User: The target is a bacterial CSD domain-containing protein.

Target sequence: MAQGTVKWFNGAKGFGFITPEGGGADLFVHSSALGGDLQRLEDGQSVRFTVTQGAKGLQATEVSTC

Starting antibody: VH: QVQLQESGPGLVKPSETLSLTCTVSGGSISLGNYTWGWIRQPPGKGLEWIGSILNSEGTNYNPSLKSRVTISVDTSKNQFSLKMNSMTAADTAVYYCAREDLILVSQPRKTVSFYFDYWGQGTLVTVSS VL: QSALTQPPSVSGAPGQRVAISCTGSSAIIGRGSAFHWYQQLPRTAPKLLIYGSTNRASGVPDRFSGSQSGTSASLVITGLQPEDEADYFCQSYVQRSDVDVFGTGTKVTVL

Predicted complex (target, then binder):
């Protein structure tokens, strides 16, 4: 269970990147990995997530708002 | 095996609206894993991307066509559709639907791209008076 | 003034090597863009050949290969066969403007 800030999210194409709290490389997120009823993210939004090894590499999953 | 099939009229009169539907089988639009696109090709010419749809609130259009194009989805029928207003002879083309997938193409430089991995067979639309 | 320009045609004899360039406008195509390639056999739909500049799609023979340099890409066919006679299109996603762009297309003729 990690936290970070949405760097940017492209709602039309369903992807974005999260800057992890505490540093490290930006983390890919796909809209299909958003938790609950969350359909998109907004730039600068605080989020919680799980870091998962997916088919497209390391990414954020089960993403929810703080 | 995802399959896509275009359907709609082959003949449209000038100034009228084209309406095409793409039926998807072997996969689900509602999962939101892919975007779904429309591409056209005038006879003997190149390919032009028209637009893509993720869901009812996530659409993306070619800026040169955006003013007269609407793409929509019907998840209950596993279909997505194209409407194009004010058709002219220049819009005569084969229209394809296709599935659009994402790739991360370099290590954490965050390069993202999209490509079309499955295509329908295409349907010719002729605009003629 | 296409963002992705290809030669209109290239030709080769069976067994030869042909290369198809896809030249990106640096004003439009960002560095680090990826390029994708499609084969369109006569009177058929396009079929994915190469994605992510270098990855062959499932079932594509290894005589097809892709590469990129900066904002340009190349598709190479070695051991050219008669069934390779088709139109070939490159394509890229322009992230800054959020659009898909196809190249101008290249007809490959097998002599």
């Amino acid at each position: 269970m990690a936290q970070g800030t949405v760097k940017w999210f492209n709602g039309a194409k369903g992807f974005g990147f999260i800057t992890p709290e505490g540093g490290g490389a930006d983390l890919f997120v796909h809209s299909s990995a958003l938790g609950g009823d969350l359909q998109r993210l907004e730039d600068g939004q605080s989020v919680r997530f799980t870091v998962t090894q997916g088919a497209k590499g390391l990414q954020a999953t089960e993403v929810s708002t703080c | 095996q995802v399959q896509l099939q275009e359907s709609g009229p082959g003949l449209v009169k000038p100034s009228e609206t084209l309406s095409l539907t793409c039926t998807v089988s072997g996969g689900s639009i509602s999962l939101g894993n892919y975007t779904w696109g429309w591409i056209r090709q005038p006879p003997g010419k190149g390919l032009e991307w028209i637009g893509s749809i993720l869901n009812s609130e996530g659409t993306n259009y070619n800026p040169s066509l955006k003013s007269r194009v609407t793409i929509s989805v019907d998840t209950s029928k596993n279909q997505f559709s194209l409407k194009m207003n004010s058709m002219t002879a220049a819009d005569t083309a084969v229209y394809y639907c296709a599935r659009e997938d994402l790739i991360l193409v370099s290590q954490p430089r965050k390069t993202v791209s999209f490509y079309f991995d499955y295509w329908g067979q295409g349907t010719l639309v002729t605009v003629s008076s | 003034q296409s963002a992705l320009t290809q030669p209109p045609s290239v030709s080769g004899a069976p067994g030869q090597r042909v290369a198809i360039s896809c030249t990106g406008s640096s004003a439009i195509i960002g560095r680090g863009s990826a390029f994708h390639w499609y084969q369109q056999l006569p009177r058929t739909a396009p079929k994915l050949l190469i994605y992510g500049s270098t990855n062959r799609a499932s079932g594509v023979p290894d005589r097809f290969s892709g590469s990129q340099s900066g904002t340009s890409a190349s598709l190479v066919i070695t051991g050219l066969q008669p069934e390779d006679e088709a139109d070939y299109f490159c394509q890229s996603y322009v992230q800054r403007s959020d659009v898909d762009v196809f190249g101008t297309g290249t007809k490959v003729t097998v002599l």

Model: The structures and binding outcomes here are computed predictions, not measurements.

User: Numbering each chain sequentially, the first candidate has histidine in place of heavy Gly32, glycine for heavy Ser52, tyrosine for heavy Phe114 and phenylalanine for light Tyr93. Gly32 grazes target His30, Ser31 and Ser32, and Ser52 grazes target Lys13. Both aromatics rest on Lys13, and Phe114 also on target Phe15. What happens?

Model: This is expected to hurt badly. No reliable binding pose emerges, so no single substitution can be blamed.

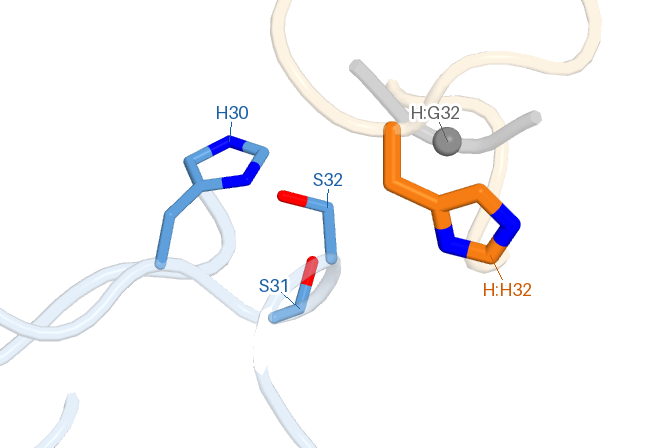
Histidine in place of heavy Gly32 near target His30, Ser31 and Ser32, with the old side chain gray, the new orange and the target blue. In every panel, a dashed line is a polar contact in that particular model; the text goes by what most predictions agree on, which may be fewer bonds.

User: What about alanine, isoleucine, asparagine and phenylalanine in place of heavy Leu31, Leu54, Asp101 and Leu102, respectively? The first two skim the target. Asp101 forms a salt bridge with target Lys56, while Leu102 hydrogen-bonds to that lysine through its backbone and lies against target Phe15 and Phe28.

Model: They are expected to reduce affinity. The pose is uncertain, though phenylalanine may crowd the aromatic patch.

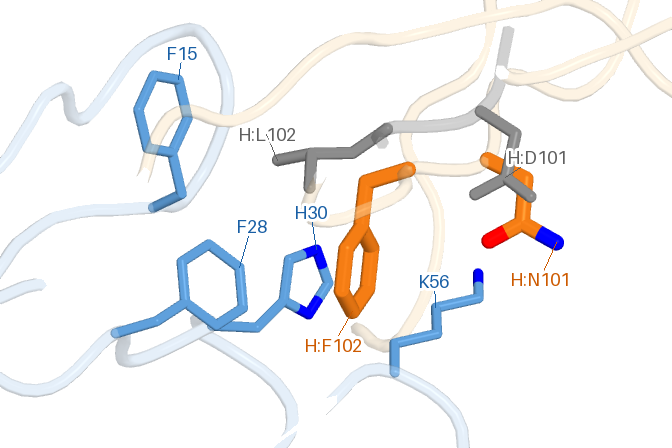
Heavy Phe102 and Asn101 near target Phe15, Phe28 and Lys56.

User: Next come leucine, asparagine, aspartate and glutamate in place of heavy Gly32, Gly58, Asn60 and Lys110. The first three only brush the target. Lys110 touches target Phe17 and Asp26, hydrogen-bonding to the latter's backbone.

Model: These are expected to help, and all carry forward as the current lead. Leu32 contacts target Ser31 and Gln39, with a backbone hydrogen bond to Ser31. Asn58 meets target Gly11, and Asp60 meets Lys13. Glu110 keeps the Phe17 contact, forms a salt bridge with target Lys7 and hydrogen-bonds to target Trp8, despite the like charge of Asp26 nearby. Heavy Gln107 also bonds to the backbone of target Leu58. Acids plausibly suit this lysine-rich face, but the credit is shared.

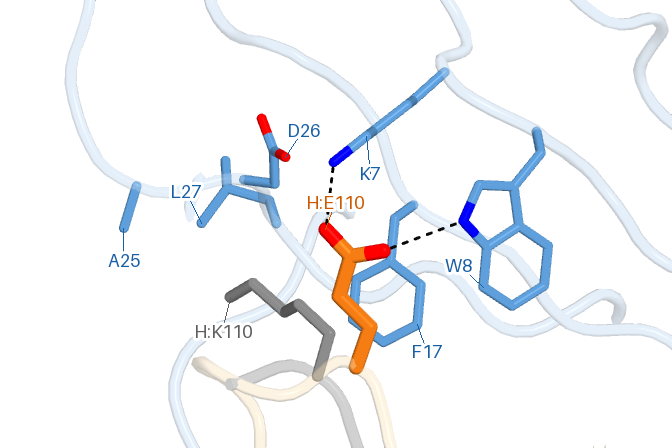
Glutamate in place of heavy Lys110 near target Lys7, Trp8, Phe17 and Asp26.

User: Suppose isoleucine, asparagine and methionine stand in place of heavy Leu54, Asp101 and Leu102, the last two again at target Lys56 and the aromatic patch?

Model: Affinity is expected to fall sharply, with no dependable pose. Both candidates altering Leu102 also share the other two substitutions, so the cause stays open.

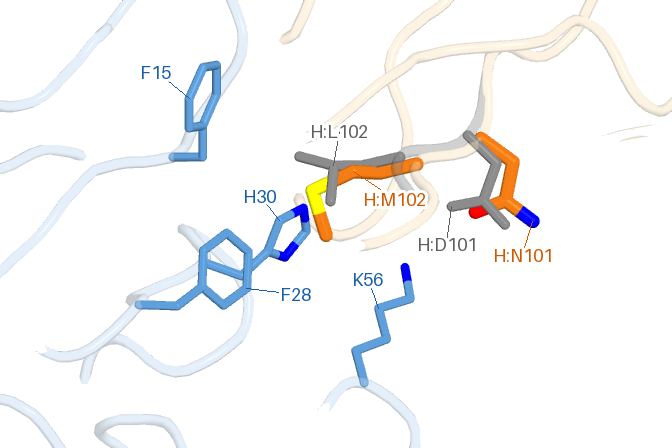
Heavy Met102 and Asn101, overlaid on the earlier pose, near target Phe15, Phe28 and Lys56.

User: Consider glutamine, leucine and isoleucine in place of heavy Glu100, Gln107 and Thr111, plus histidine for light Tyr93. Glu100 pairs with target Lys13, which Tyr93 also touches. Gln107 bonds to target Leu58, and Thr111 grazes target Phe17.

Model: That is expected to hurt greatly. The model finds no convincing pose, perhaps because glutamine lacks the charge and leucine cannot make side-chain hydrogen bonds.

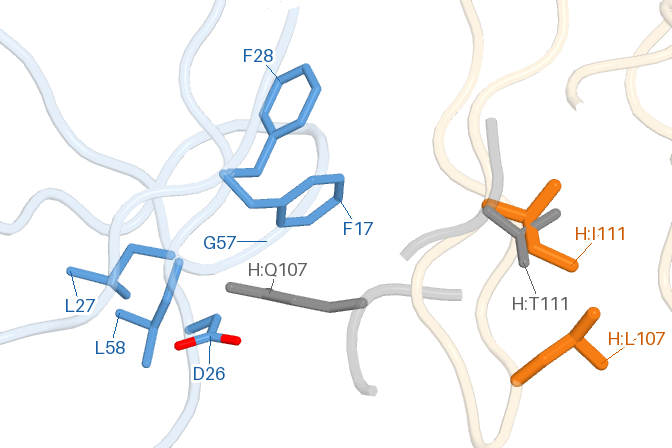
Heavy Leu107 and Ile111, overlaid on the earlier pose, near target Phe17 and Leu58.

User: And isoleucine and arginine in place of heavy Asn58 and Glu110, with glutamine for light Asp100? Asn58 touches target Gly11, while the acids pair with target Lys7 and Lys13.

Model: A large drop in affinity is expected. The pose is unresolved, but arginine could repel Lys7.

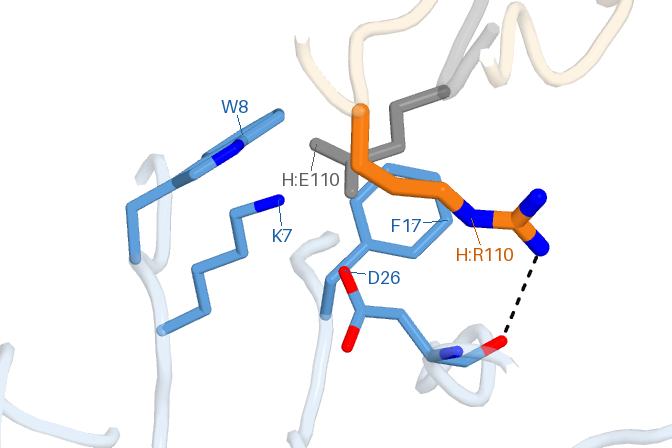
Arginine in place of heavy Glu110 near target Lys7, Trp8 and Asp26.

User: How about glutamine, tyrosine, threonine and glutamate in place of heavy Thr35, Leu54, Ile103 and Phe114? Only Phe114 makes firm contact, with target Lys13 and Phe15.

Model: These are expected to hurt severely, leaving no trustworthy pose. Glutamate is probably a poor partner for Phe15's ring.

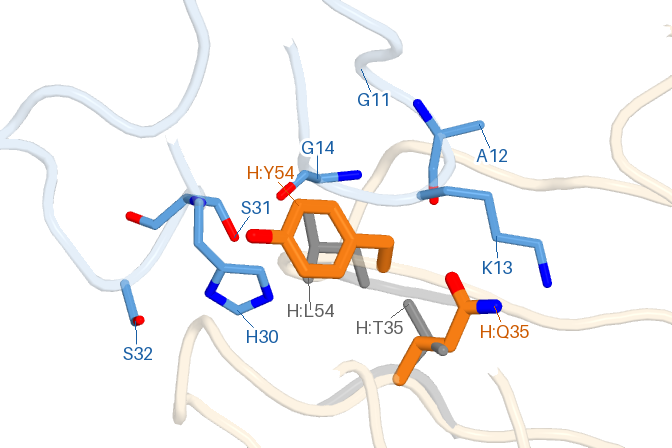
Heavy Tyr54 and Gln35, overlaid on the earlier pose, near target Ala12, Lys13 and Ser31.

User: What does lysine in place of heavy Asn33 do alone? The asparagine skims target His30 and Ser32.

Model: It is expected to enhance affinity greatly and joins the current lead. Lysine skims the same residues, and heavy Asp101 loses its salt bridge with target Lys56. The contacts do not explain the gain.

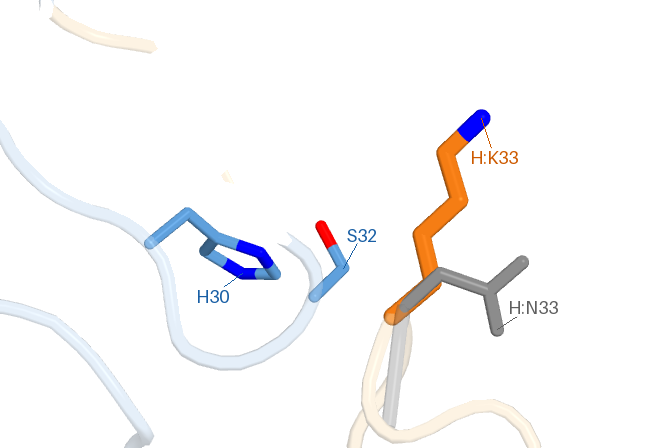
Lysine in place of heavy Asn33 near target His30 and Ser32.

User: Now take threonine and tyrosine in place of heavy Leu32 and Asn58, and tyrosine for light Asp100, a partner of target Lys13. Leu32 rests on target Ser31 and Gln39. Asn58 now touches target Gly11 and Ala12 and hydrogen-bonds to target Arg40.

Model: The set is expected to hurt considerably. Thr32 keeps only its backbone bond to Ser31, and Tyr58 leans on Arg40 without bonding. Light Tyr100 hydrogen-bonds to Lys13 and heavy Leu54 settles against it, but heavy Glu100 loses its salt bridge there. That loss and the thinner packing may both contribute.

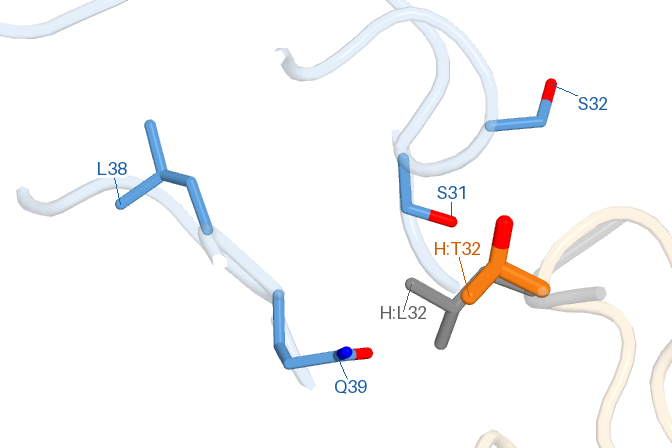
Threonine in place of heavy Leu32 near target Ser31 and Gln39.

User: What of alanine in place of heavy Asp117, with glycine and valine for light Arg31 and Asp100? Only the last has a steady contact, its salt bridge with target Lys13.

Model: They are expected to help, and all enter the current lead. None of the new residues holds a steady contact, leaving the gain unexplained. That particular salt bridge appears dispensable.

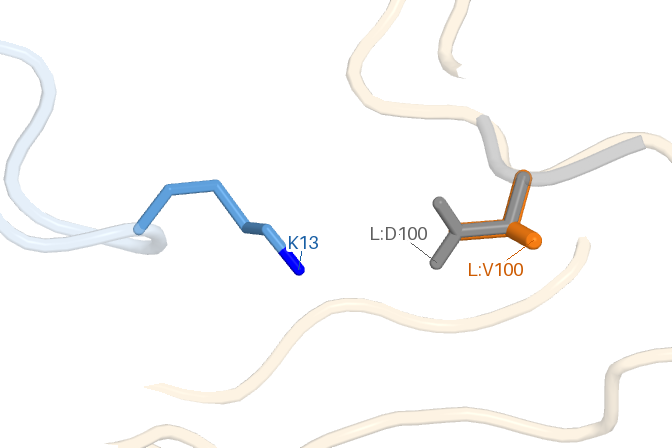
Valine in place of light Asp100 near target Lys13.

User: Then valine, aspartate and tryptophan in place of heavy Leu32, Gln107 and Phe114? Leu32 sits on target Ser31 and Gln39, and Phe114 on Lys13 and Phe15. Gln107 now bonds to the backbones of target Asp26 and Leu58.

Model: Affinity is expected to drop steeply. No pose is reliable, though aspartate is shorter than glutamine and could repel Asp26.

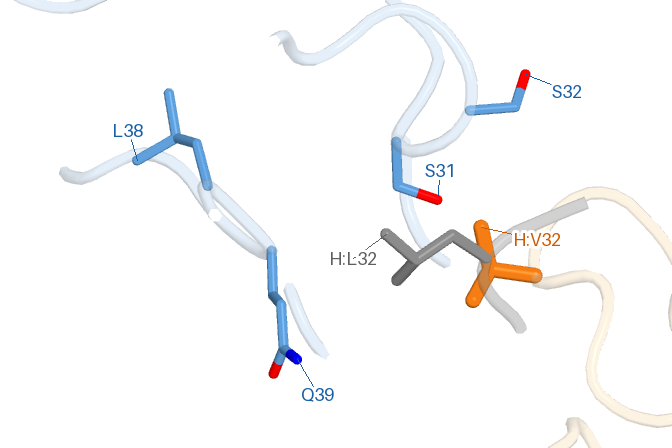
Valine in place of heavy Leu32 near target Ser31 and Gln39.

User: Another candidate has proline, threonine and alanine in place of heavy Leu104, Glu110 and Phe114, and tryptophan for light Tyr93. Leu104 touches target Phe28 and Lys56, Glu110 pairs with Lys7, and the aromatics flank Lys13.

Model: It is expected to hurt substantially, with no settled pose. Losing a charge pair and hydrophobic bulk together is a plausible cause.

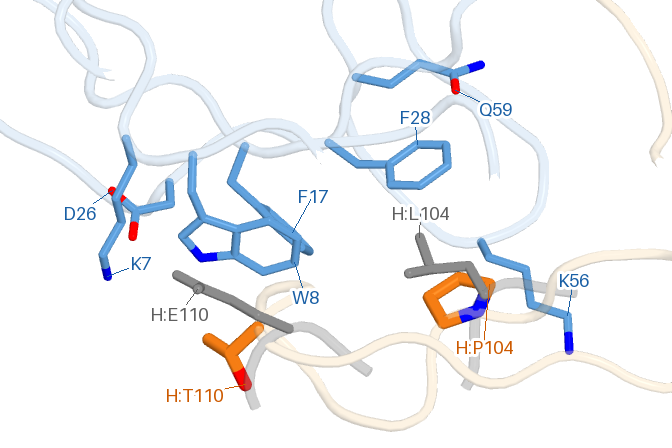
Heavy Thr110 and Pro104 near target Lys7, Trp8, Phe28 and Lys56.

User: What if histidine, aspartate and proline go in place of heavy Leu54, Glu100 and Phe114? All adjoin target Lys13, Leu54 only loosely.

Model: Expect a major reduction in affinity. The pose is doubtful, but aspartate may fall short of Lys13, and proline may distort the loop.

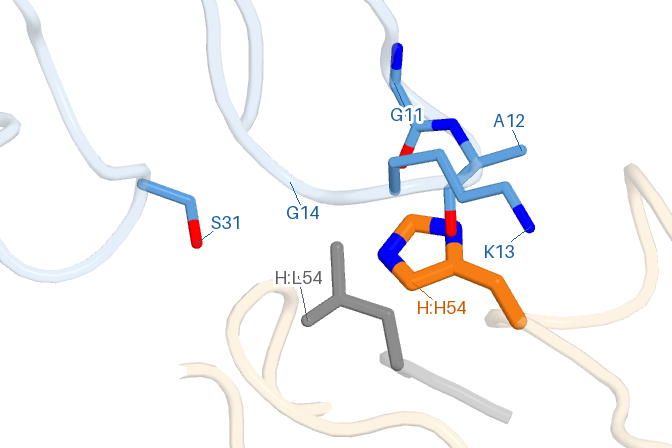
Histidine in place of heavy Leu54 near target Gly11, Ala12 and Lys13.

User: How do tyrosines in place of heavy Glu100 and Phe114 fare, with glutamine for light Tyr93? All three originals contact target Lys13.

Model: They are expected to hurt markedly. Tyr100 and Gln93 make no lasting contact, and Tyr114 only grazes Lys13 and target Phe15. Heavy Lys33 also takes over target Ser31 from heavy Leu32. The cradle around Lys13 seems to come apart.

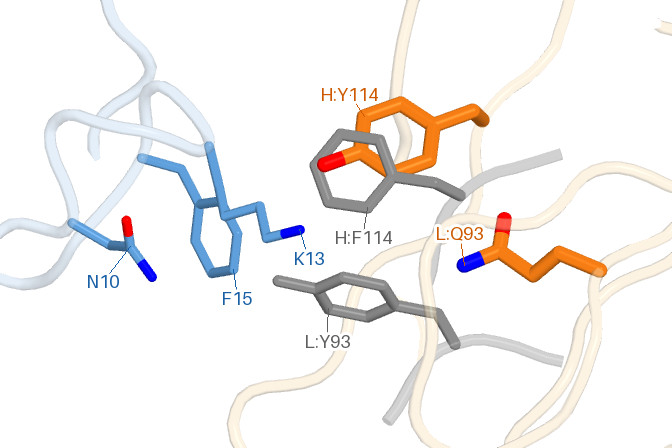
Heavy Tyr114 and light Gln93 near target Asn10, Lys13 and Phe15.

User: And tyrosines in place of heavy Leu32 and Leu54, with methionine for heavy Phe114? These respectively touch target Ser31 and Gln39, skim Gly11 through Gly14, and contact Lys13 and Phe15.

Model: Affinity is expected to suffer greatly. Tyr32 retains Gln39 and its backbone bond to Ser31, and Tyr54 reaches target Ala12 and Lys13. However, Met114 has no steady contact, and heavy Asn58 and Asp60 lose packing. New contacts from heavy Lys33 and Asn55 apparently cannot compensate.

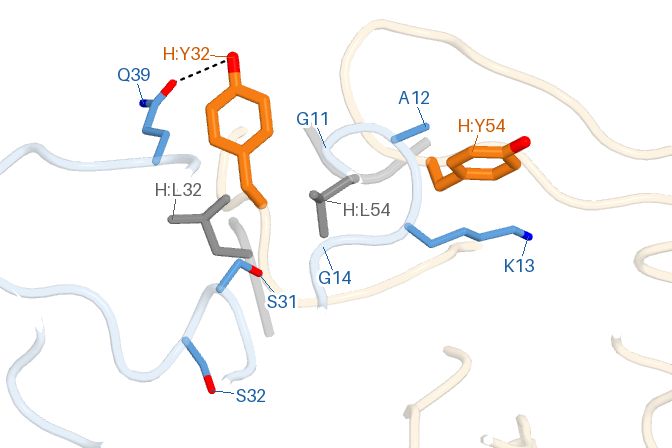
Heavy Tyr32 and Tyr54 near target Ala12, Lys13, Ser31 and Gln39.

User: What about methionine and leucine in place of heavy Leu32 and Glu100, with tryptophan for light Tyr93? Leu32 lies on target Ser31, and the others engage Lys13.

Model: This is expected to hurt a great deal. Met32 preserves leucine's contacts, and Trp93 touches both Lys13 and target Phe15. Leu100 only brushes Lys13, while heavy Asp60 and Gln107 lose contacts. The missing salt bridge is a likely contributor.

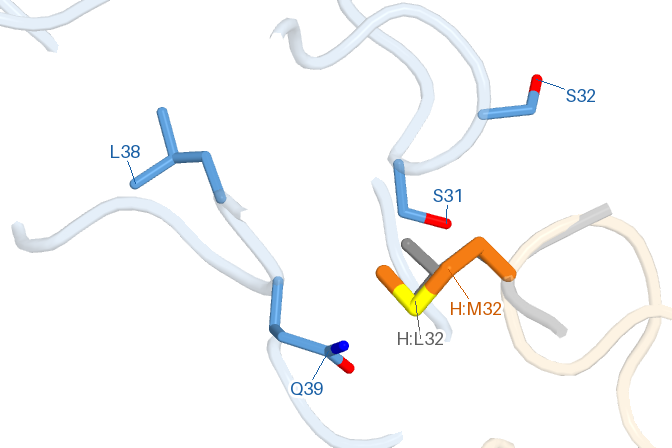
Methionine in place of heavy Leu32 near target Ser31, Ser32 and Gln39.

User: Take tyrosines in place of heavy Leu32 and Leu54 again, with glycine for heavy Glu110 and aspartate for light Gln95. Glu110 engages target Lys7, Trp8 and Phe17, and Gln95 rests on Phe15.

Model: A heavy loss of affinity is expected, and no credible pose forms. Glycine cannot supply any of glutamate's side-chain contacts, which may be part of the reason.

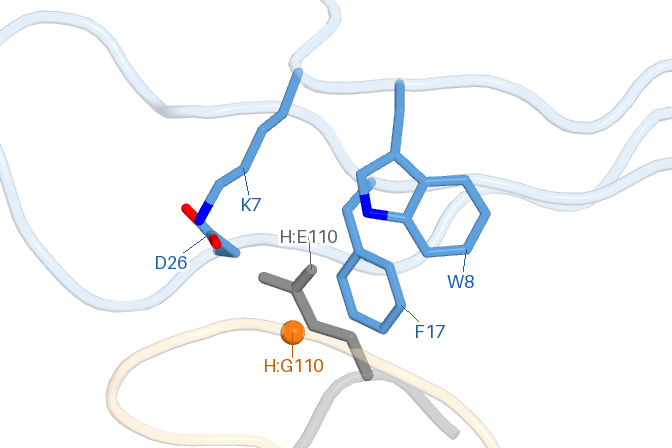
Glycine in place of heavy Glu110 near target Lys7, Trp8 and Phe17.

User: Which design comes out best, and what does this target want?

Model: The current lead carries heavy Leu32, Lys33, Asn58, Asp60, Glu110 and Ala117, with light Gly31 and Val100. It has a confidently modelled interface and is expected to bind far better than the start.

Final sequence: VH: QVQLQESGPGLVKPSETLSLTCTVSGGSISLLKYTWGWIRQPPGKGLEWIGSILNSENTDYNPSLKSRVTISVDTSKNQFSLKMNSMTAADTAVYYCAREDLILVSQPRETVSFYFAYWGQGTLVTVSS VL: QSALTQPPSVSGAPGQRVAISCTGSSAIIGGGSAFHWYQQLPRTAPKLLIYGSTNRASGVPDRFSGSQSGTSASLVITGLQPEDEADYFCQSYVQRSDVVVFGTGTKVTVL

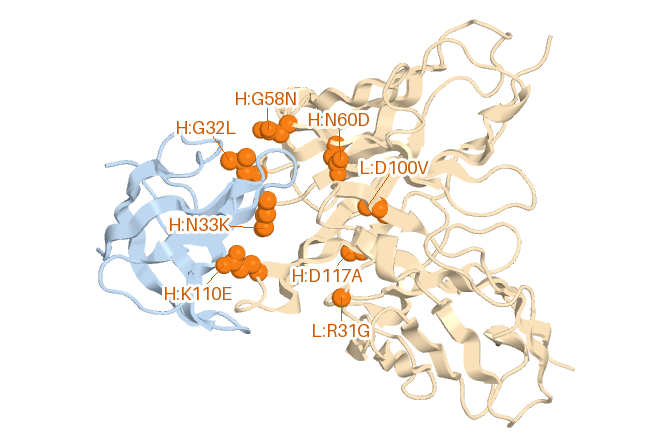
The whole final complex, with the target pale blue, the antibody pale orange and substituted side chains as orange spheres.

The predictions favor surrounding target Lys13 with acids, heavy Glu100 and Asp60, and rings, heavy Phe114 and light Tyr93. Target Phe15 and Phe28 suit hydrophobic partners at heavy Leu102, Leu104, Val112 and Phe114. Heavy Glu110 supplies a negative charge for target Lys7 and a hydrogen bond for Trp8.

Polar side chains secure the edges: heavy Gln107 at the target backbone, heavy Asn58 at target Arg40 and light Asp98 at target Asn10. Heavy Leu32 covers target Ser31 and Gln39. Heavy Lys33 is the only substitution shown to be favorable alone, for reasons that remain unclear.

The predictions argue against replacing heavy Glu100, Glu110 or Phe114, light Tyr93, or even the loosely contacting heavy Leu54, although those changes always come in groups. Salt bridges from heavy Asp101 and light Asp100 appear expendable.